Antibody Fv variants against a KTSC domain-containing protein

The starting design is an antibody Fv that sits against a KTSC domain-containing protein through its heavy-chain loops. All structures and binding effects described here are computed, not measured.

Target: MEDFGITLSINSRLIEATVHPHIEGETTYYDVTTDDFSISIYKETMYTWAAMDDAGFSAEEIQTIGEQLNDY

Starting design: VH: EVQLVESGGGLVQPGRSLRLSCTASGFEFDLAFMDWVRQAPGKGLEWVAEIANQFFGYHTEYAESVKGRFTISRDDSKSIVYLQMNSLRTEDTALYYCTRLLFRRDSGVKYKLLAVWGKGTTVTVSS VL: DIQMTQSPSSVSASVGDRVTITCRASQSIGTKLNWYQQKPGKAPKLLIYKANTLYSGVPSRFSGSGSGTDFTLTISSLQPEDFASYFCQQDSQYPFTFGGGTKVEME

Predicted starting complex, target first:
């Protein structure tokens, strides 16, 4: 799966990120990386997103980031 | 141009306090994690403290040697990171550098790099 | 804490020499190892991260290798501007820790 660039909106802040999708077992993980942070998120259910590692972000923030990835 | 300028160093007696400041420019400071690293005269480097950005709740980490005595903080509106140093000891004598942390990720693994350094401010703790 | 042991403490070398510096971690850090150069009176400068990846603007004569506990920094052909001190640093866990440094000086 190839990396792609995205402009994320997080708390009304526009942030440029590189996303690296990868498959582990039956789950697709999305590594979202900027100079200032890196998180790994995945669809926990059909409609919900969760973080794989300690992200610092709230569940609502993770959900909002994940929803912006849905078009990819 | 990315710049980090430290200030507030000086000569103080053991047991006293001192507050260091680092003024940042040339990057989006409020997104960055910021660190302090010190270097005793003629010695190697010692990491001191780190403060995360707002998204990470301004989480802090400290070296064991300074925990409970030093406090890292930041004012994003002024692009300044601080190091409050209480109960100073002679072994705290050093050149204190402000640094900007960068993140990289490869194959699911996070990497953290101290990529930008200021020129440092000297703290001397002596009777 | 992860102790980082660097050797040798100093190296005498001439321009054109191949210089190798080693760094050992007290426990496995994978590839979470950075290298810094420090010239007298100057702040450290990041050279390498992820054990083997050159940071932006760093000349290709610098290279890094290793994983787990044993790491090397190599300067393939020493230049006059490379006489400096070199430090390794682990980013595997807090507190981040540095090696004791290696001074590369003119023979």
């Amino acid at each position: 799966m190839e990396d792609f660039g995205i402009t994320l909106s997080i708390n009304s802040r526009l942030i440029e990120a590189t996303v690296h999708p990868h498959i582990e077992g039956e789950t697709t993980y999305y590594d979202v990386t900027t100079d200032d942070f890196s998180i790994s998120i995945y669809k926990e259910t059909m409609y919900t997103w969760a973080a794989m590692d300690d992200a610092g972000f709230s569940a609502e923030e993770i959900q909002t980031i994940g929803e912006q990835l849905n078009d990819y | 141009e990315v710049q980090l300028v430290e200030s507030g160093g000086g000569l103080v007696q053991p047991g006293r306090s001192l507050r260091l400041s680092c003024t940042a420019s040339g990057f989006e400071f409020d997104l960055a994690f910021m660190d302090w690293v010190r270097q005793a005269p003629g010695k190697g480097l010692e990491w001191v403290a780190e403060i995360a950005n707002q998204f990470f709740g301004y989480h802090t980490e400290y070296a064991e040697s300074v925990k409970g005595r030093f406090t890292i903080s930041r004012d994003d509106s002024k692009s300044i990171v601080y190091l409050q140093m209480n109960s100073l000891r002679t072994e705290d004598t050093a050149l204190y550098y402000c640094t900007r942390l960068l993140f990289r990720r490869d194959s699911g693994v996070k990497y953290k790099l101290l990529a930008v350094w200021g020129k440092g401010t000297t703290v001397t703790v002596s009777s | 804490d992860i102790q980082m042991t660097q050797s040798p403490s100093s190296v005498s070398a001439s321009v054109g020499d191949r210089v190798t510096i080693t760094c050992r971690a007290s426990q496995s850090i994978g590839t979470k190892l950075n290298w810094y150069q420090q010239k007298p009176g100057k702040a450290p400068k990041l050279l390498i991260y992820k054990a083997n990846t050159l940071y932006s603007g760093v000349p290709s004569r610098f290279s890094g290798s290793g994983s787990g506990t044993d790491f090397t920094l190599t300067i393939s052909s020493l230049q006059p501007e490379d006489f400096a001190s070199y430090f390794c640093q682990q980013d595997s866990q807090y507190p981040f820790t540095f090696g004791g440094g290696t001074k590369v000086e003119m023979e």

Numbering is sequential along each chain. Heavy-chain CDR-H1 lies over target Arg13 and Ile15, CDR-H2 lays aromatic rings around target Phe57, and a basic CDR-H3 meets target Asp35, Asp36 and Asp53. Each variant is made from, and compared with, the best design so far: the parent.

1. Heavy-chain L31I replaces a CDR-H1 leucine that rests against target Arg13, Ile15 and Asp36. Predicted binding is weaker, and leucine stays. The variant has no reliable pose, but since both residues are hydrophobic, the difference may lie in isoleucine branching closer to the backbone.

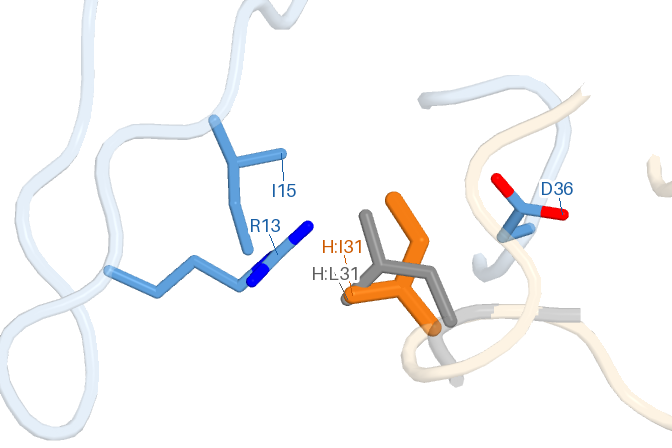
Heavy-chain L31I beside target Arg13, Ile15 and Asp36, with the old side chain gray, the new one orange and target residues blue. In every panel, a dashed line is a polar contact in that particular model; the discussion ignores those that don't recur across predictions.

2. Heavy-chain F103N changes a CDR-H3 residue that lies along target Asp35, Asp36 and Phe37 and makes a backbone-to-backbone hydrogen bond with Asp35. The modelled interaction gets much weaker, so the parent stands. The new pose is uncertain. Asparagine could make the same backbone bond, which suggests that the ring's packing is what is missed.

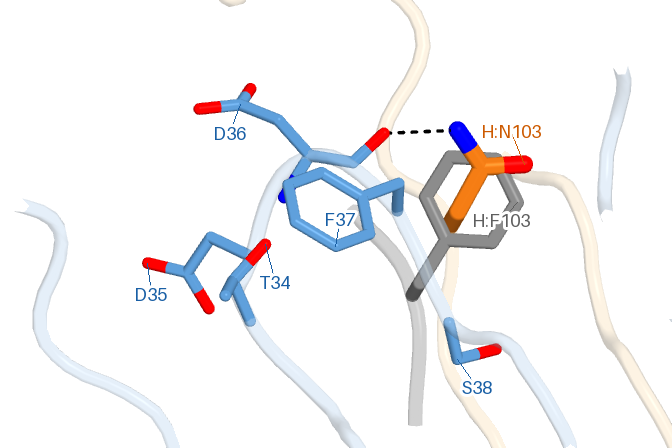
Heavy-chain F103N with target Asp35, Asp36 and Phe37.

3. Heavy-chain R100S+R105L alters CDR-H3, where Arg100 forms a salt bridge with target Asp36, while Arg105 contacts target Asp31, hydrogen-bonds to Ser38 and pairs with Asp53. The combination is predicted to impair binding severely and is dropped. No dependable pose emerges. Removing positive charges opposite an acidic surface is a plausible cause, though the cost cannot be divided between them.

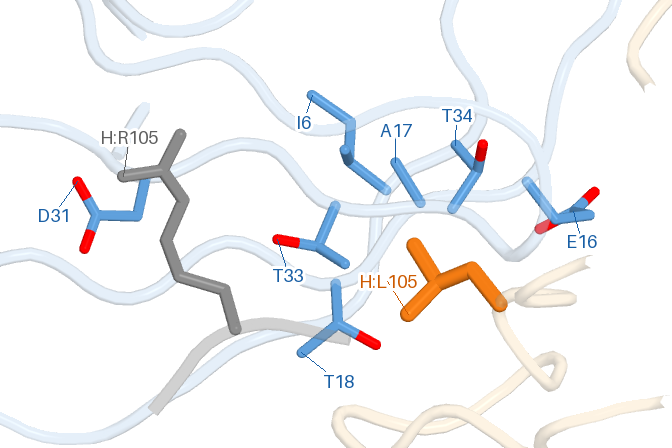
Heavy-chain R105L, laid onto the parent's pose, near target Asp31, Thr33 and Thr34.

4. In heavy-chain E28F+L102K, the outgoing CDR-H1 glutamate pairs with target Arg13, and the CDR-H3 leucine leans on target Asp35. Predicted binding is stronger, and this becomes the parent. Heavy-chain Phe28 covers target Arg13 and Ile15, while heavy-chain Lys102 keeps the contact with Asp35 and adds a salt bridge. Heavy-chain Arg105 gains a salt bridge to target Asp31 and contact with Thr33, losing its bond to the Ser38 backbone. Both broader packing and better charge matching could contribute; neither replacement is tested alone.

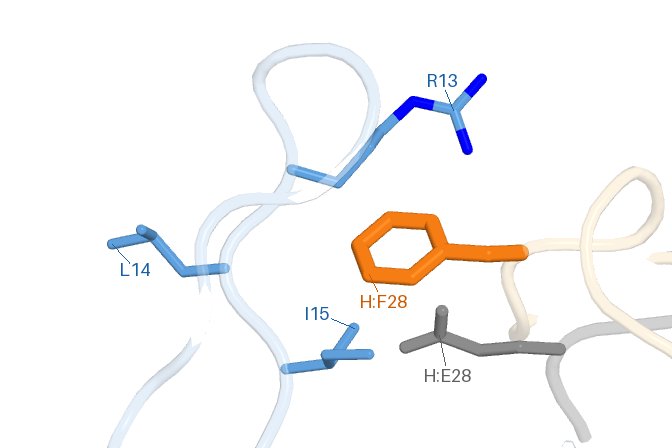
Heavy-chain E28F with target Arg13, Leu14 and Ile15.

5. Heavy-chain L101M+K102P replaces a leucine that only grazes target Asp35 and Asp36, along with the lysine now paired with Asp35. Predicted binding is far weaker, and neither replacement is kept. The variant cannot be placed with confidence. Proline removes the charge and restricts the backbone, possibly distorting CDR-H3, but methionine may share the responsibility.

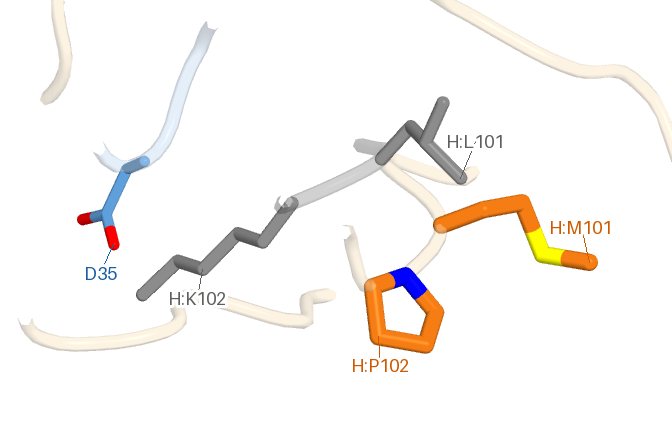
Heavy-chain L101M+K102P, laid onto the parent's pose, beside target Asp35.

6. Heavy-chain F28Q puts an amide in place of the ring covering target Arg13 and Ile15. The modelled interaction gets weaker, so phenylalanine remains. Glutamine merely brushes target Arg13, Leu14 and Ile15, suggesting that this patch prefers a broad nonpolar face.

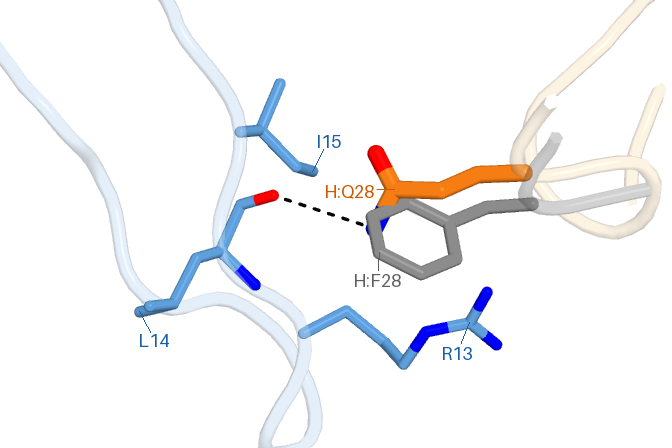
Heavy-chain F28Q with target Arg13, Leu14 and Ile15.

7. Heavy-chain G57R adds a long, basic side chain at a CDR-H2 position with no consistent target contact. Predicted binding is about the same, and the parent is retained. The arginine forms a salt bridge with Glu61 in a target helix. Such a pair may only just repay the cost of shedding water and ordering a flexible side chain.

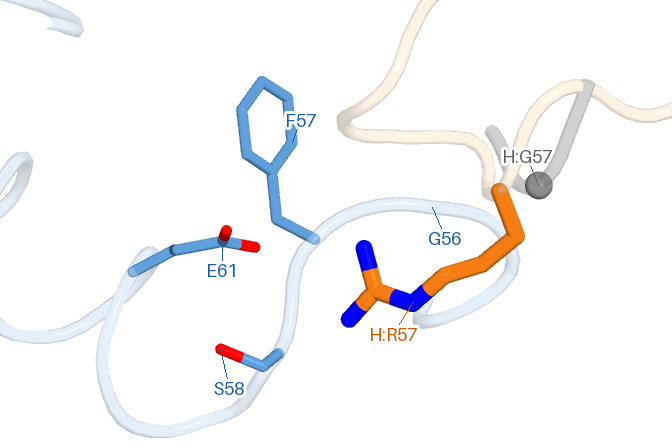
Heavy-chain G57R with target Gly56, Phe57, Ser58 and Glu61.

8. Heavy-chain F103R exchanges the ring lying along target Asp35, Asp36 and Phe37 for a cation. This is predicted to impair binding greatly, and it is discarded. There is no trustworthy pose to inspect. Taken with asparagine, the result suggests that a complementary charge cannot substitute for the ring's packing, even beside aspartates.

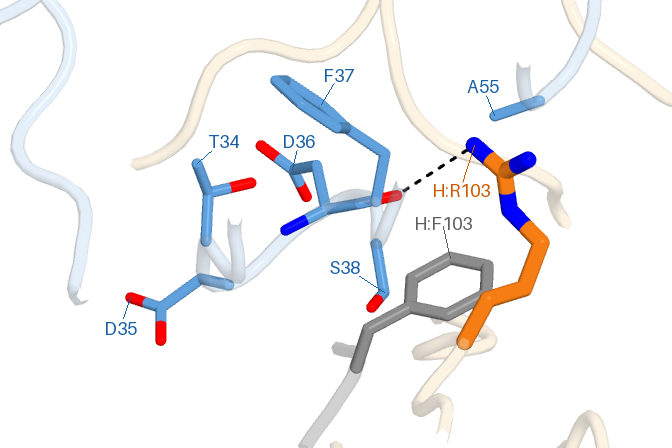
Heavy-chain F103R with target Asp35, Asp36, Phe37 and Ala55.

9. Heavy-chain F33Y+R105Y changes a CDR-H1 phenylalanine that skims target Asp36 and the arginine engaging target Asp31, Thr33 and Ser38. The modelled interaction gets much weaker, leaving the parent in place. The pose is again unreliable. Both variants lacking heavy-chain Arg105 fare badly, consistent with a need for its charge, but each carries a second replacement.

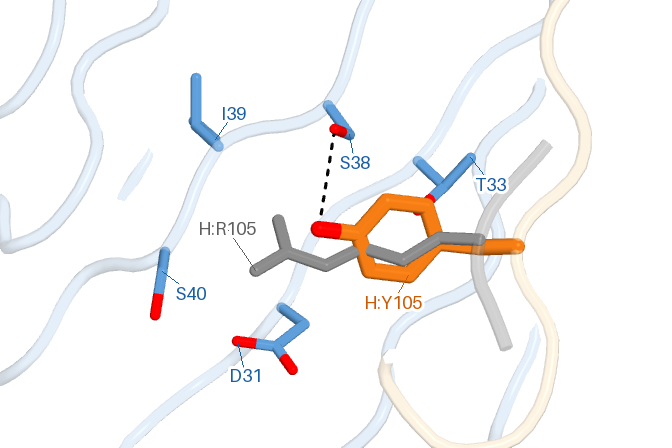
Heavy-chain R105Y with target Asp31, Thr33 and Ser38.

10. Heavy-chain F56N replaces a CDR-H2 ring that touches target Phe37, Ala55, Gly56 and Phe57. The replacement is predicted to improve binding and is carried forward. Asparagine gives up that packing and hydrogen-bonds to the backbone of target Ala55. A small polar group probably suits the accessible backbone of this target loop better than a bulky ring does.

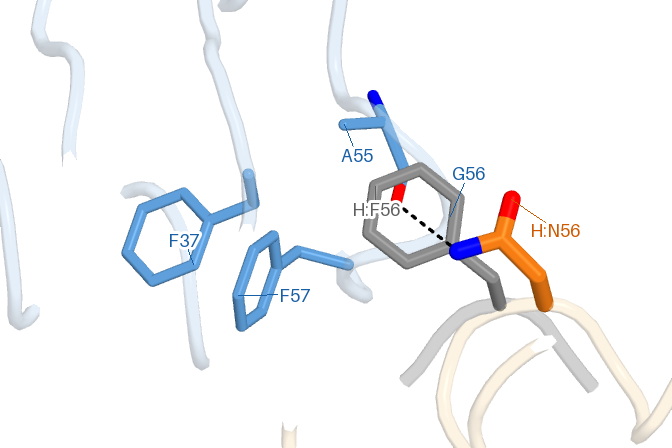
Heavy-chain F56N with target Phe37, Ala55, Gly56 and Phe57.

11. Heavy-chain D30W swaps the CDR-H1 aspartate paired with target Arg13 for a large aromatic. Predicted binding is weaker, so aspartate is kept. Tryptophan contacts target Ile10, Asn11 and Arg13. Heavy-chain Leu31 gains contact with target Phe37, heavy-chain Phe103 loses its packing against target Asp35, and heavy-chain Arg105 trades its salt bridge with target Asp31 for a bond to the Ser38 backbone. The added packing apparently fails to cover the lost charge pairing.

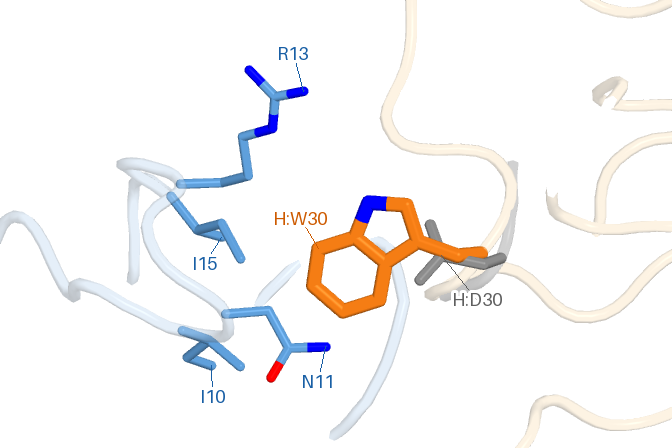
Heavy-chain D30W with target Ile10, Asn11, Arg13 and Ile15.

12. Heavy-chain L31N puts a similarly sized polar residue where leucine meets target Ile15 and Asp36. The modelled interaction gets far weaker, and the parent stays. No pose is secure enough to read. Isoleucine's smaller penalty, though on an earlier parent, suggests that both hydrophobicity and shape matter here.

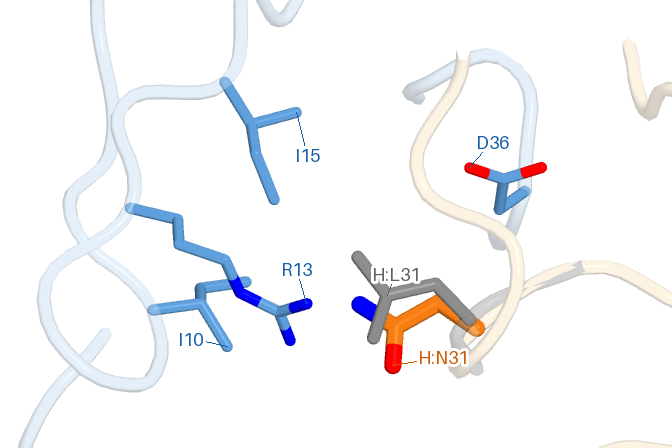
Heavy-chain L31N, laid onto the parent's pose, near target Ile10, Arg13, Ile15 and Asp36.

13. Heavy-chain D106H changes a CDR-H3 aspartate that makes no lasting contact with the target. Predicted binding is essentially unchanged, and the replacement is not adopted. Histidine finds no partner either, which probably explains the indifference, although heavy-chain Arg105 regains its bond to the target Ser38 backbone.

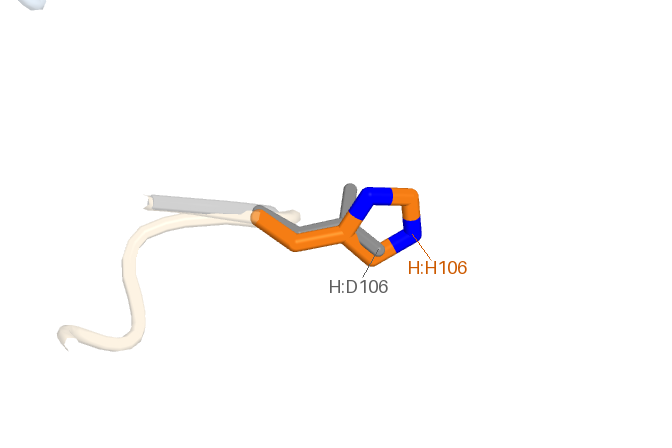
Heavy-chain D106H, with no target residue close enough to draw.

14. Heavy-chain G57R returns on the parent carrying F56N, where the glycine still has no regular target contact. This time predicted binding is stronger, and the variant becomes the parent. The arginine only brushes target Gly56, so its contacts do not explain the gain. The neighbouring asparagine is the sole sequence difference from variant 7, hinting that the effect depends on the surrounding loop.

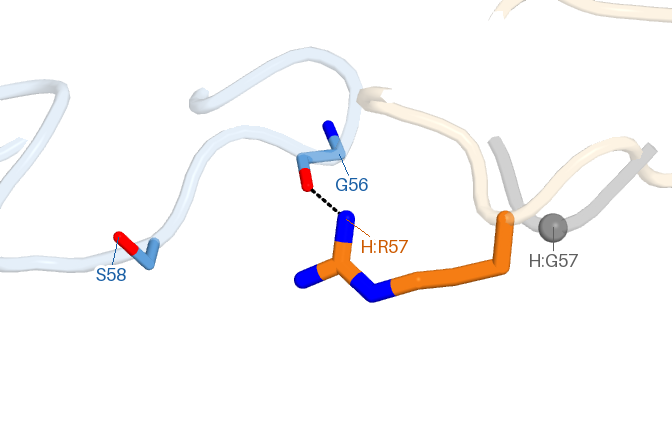
Heavy-chain G57R with target Gly56 and Ser58.

15. Heavy-chain F28T places a small, branched residue where the ring lies over target Arg13 and Ile15. It is predicted to impair binding and is set aside. Threonine touches the same residues, but presumably covers less of them. As with glutamine, the aromatic face seems the better match.

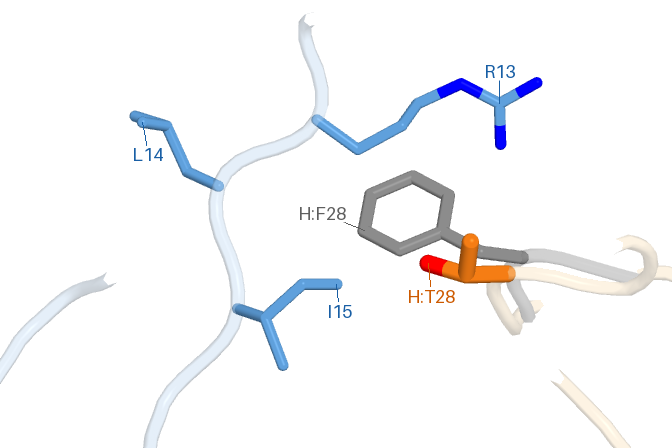
Heavy-chain F28T with target Arg13, Leu14 and Ile15.

16. Light-chain Y55H replaces a CDR-L2 tyrosine with no persistent target contact. The modelled interaction stays about the same, and the parent is kept. Histidine also stays clear of the target, as fits an interface made by the heavy chain.

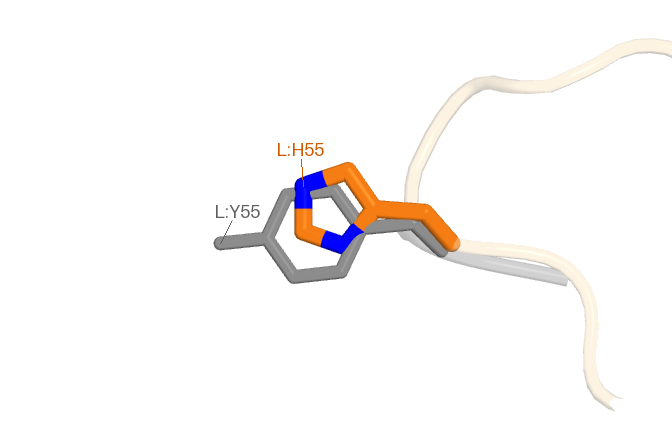
Light-chain Y55H, with no target residue near enough to show.

17. Heavy-chain A52G removes a methyl group from a CDR-H2 position that does not steadily touch the target. The modelled interaction gets stronger, and the replacement is kept. Glycine makes no steady contact itself, but heavy-chain Arg57 now pairs with target Glu61, while heavy-chain Asn56 loses its bond to target Ala55. The loop may be settling differently. That salt bridge brings no gain in variant 7, so it may not be the whole explanation.

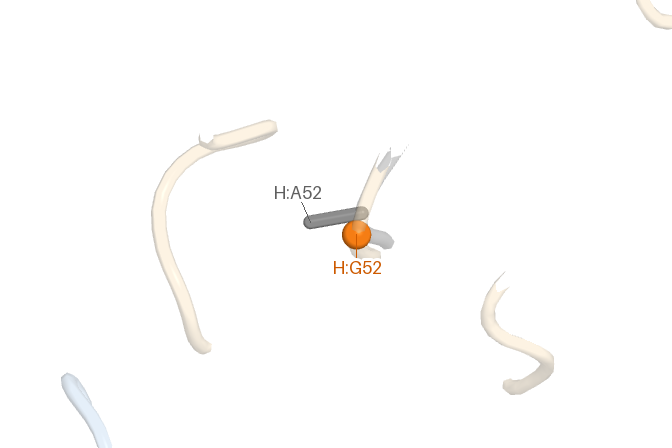
Heavy-chain A52G, with no target residue close enough to appear.

The best design is variant 17, carrying heavy-chain E28F+A52G+F56N+G57R+L102K. Its predicted binding is far stronger than that of the starting design, and its interface is modelled with confidence.

Final design: VH: EVQLVESGGGLVQPGRSLRLSCTASGFFFDLAFMDWVRQAPGKGLEWVAEIGNQFNRYHTEYAESVKGRFTISRDDSKSIVYLQMNSLRTEDTALYYCTRLKFRRDSGVKYKLLAVWGKGTTVTVSS VL: DIQMTQSPSSVSASVGDRVTITCRASQSIGTKLNWYQQKPGKAPKLLIYKANTLYSGVPSRFSGSGSGTDFTLTISSLQPEDFASYFCQQDSQYPFTFGGGTKVEME

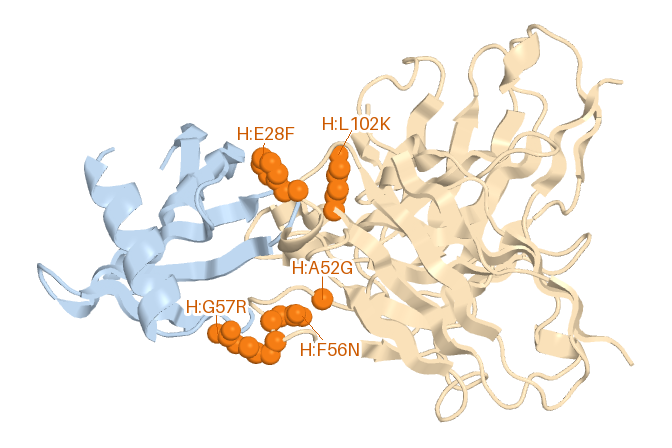
The final complex, with the target pale blue, the binder pale orange and side chains that differ from the start as orange spheres.

For this target, the predictions favor a basic heavy-chain CDR-H3 against the acidic surface: Arg100 at target Asp36, Lys102 and Arg104 at target Asp35, Arg105 at target Asp31 and Asp53, and Lys110 at target Asp53 and Ser38. Among these charges, heavy-chain position 103 does best as phenylalanine, packed along target Asp35 to Phe37.

Around target Arg13 and Ile15, they favor an aromatic at heavy-chain 28, aspartate at 30 and leucine at 31. In CDR-H2, heavy-chain Gln54 hydrogen-bonds to target Asn11 and heavy-chain Phe55 lies against target Ile10, Phe57 and Glu61, though neither is varied. Beside them, the preferred heavy-chain combination is Gly52, Asn56 and Arg57, whose effects may depend on one another.

The predictions argue against polar replacements at heavy-chain 28, 31 and 103, isoleucine at 31 and tryptophan at 30. On the evidence of paired replacements only, they also discourage removing the positive charges of CDR-H3 or placing proline at heavy-chain 102.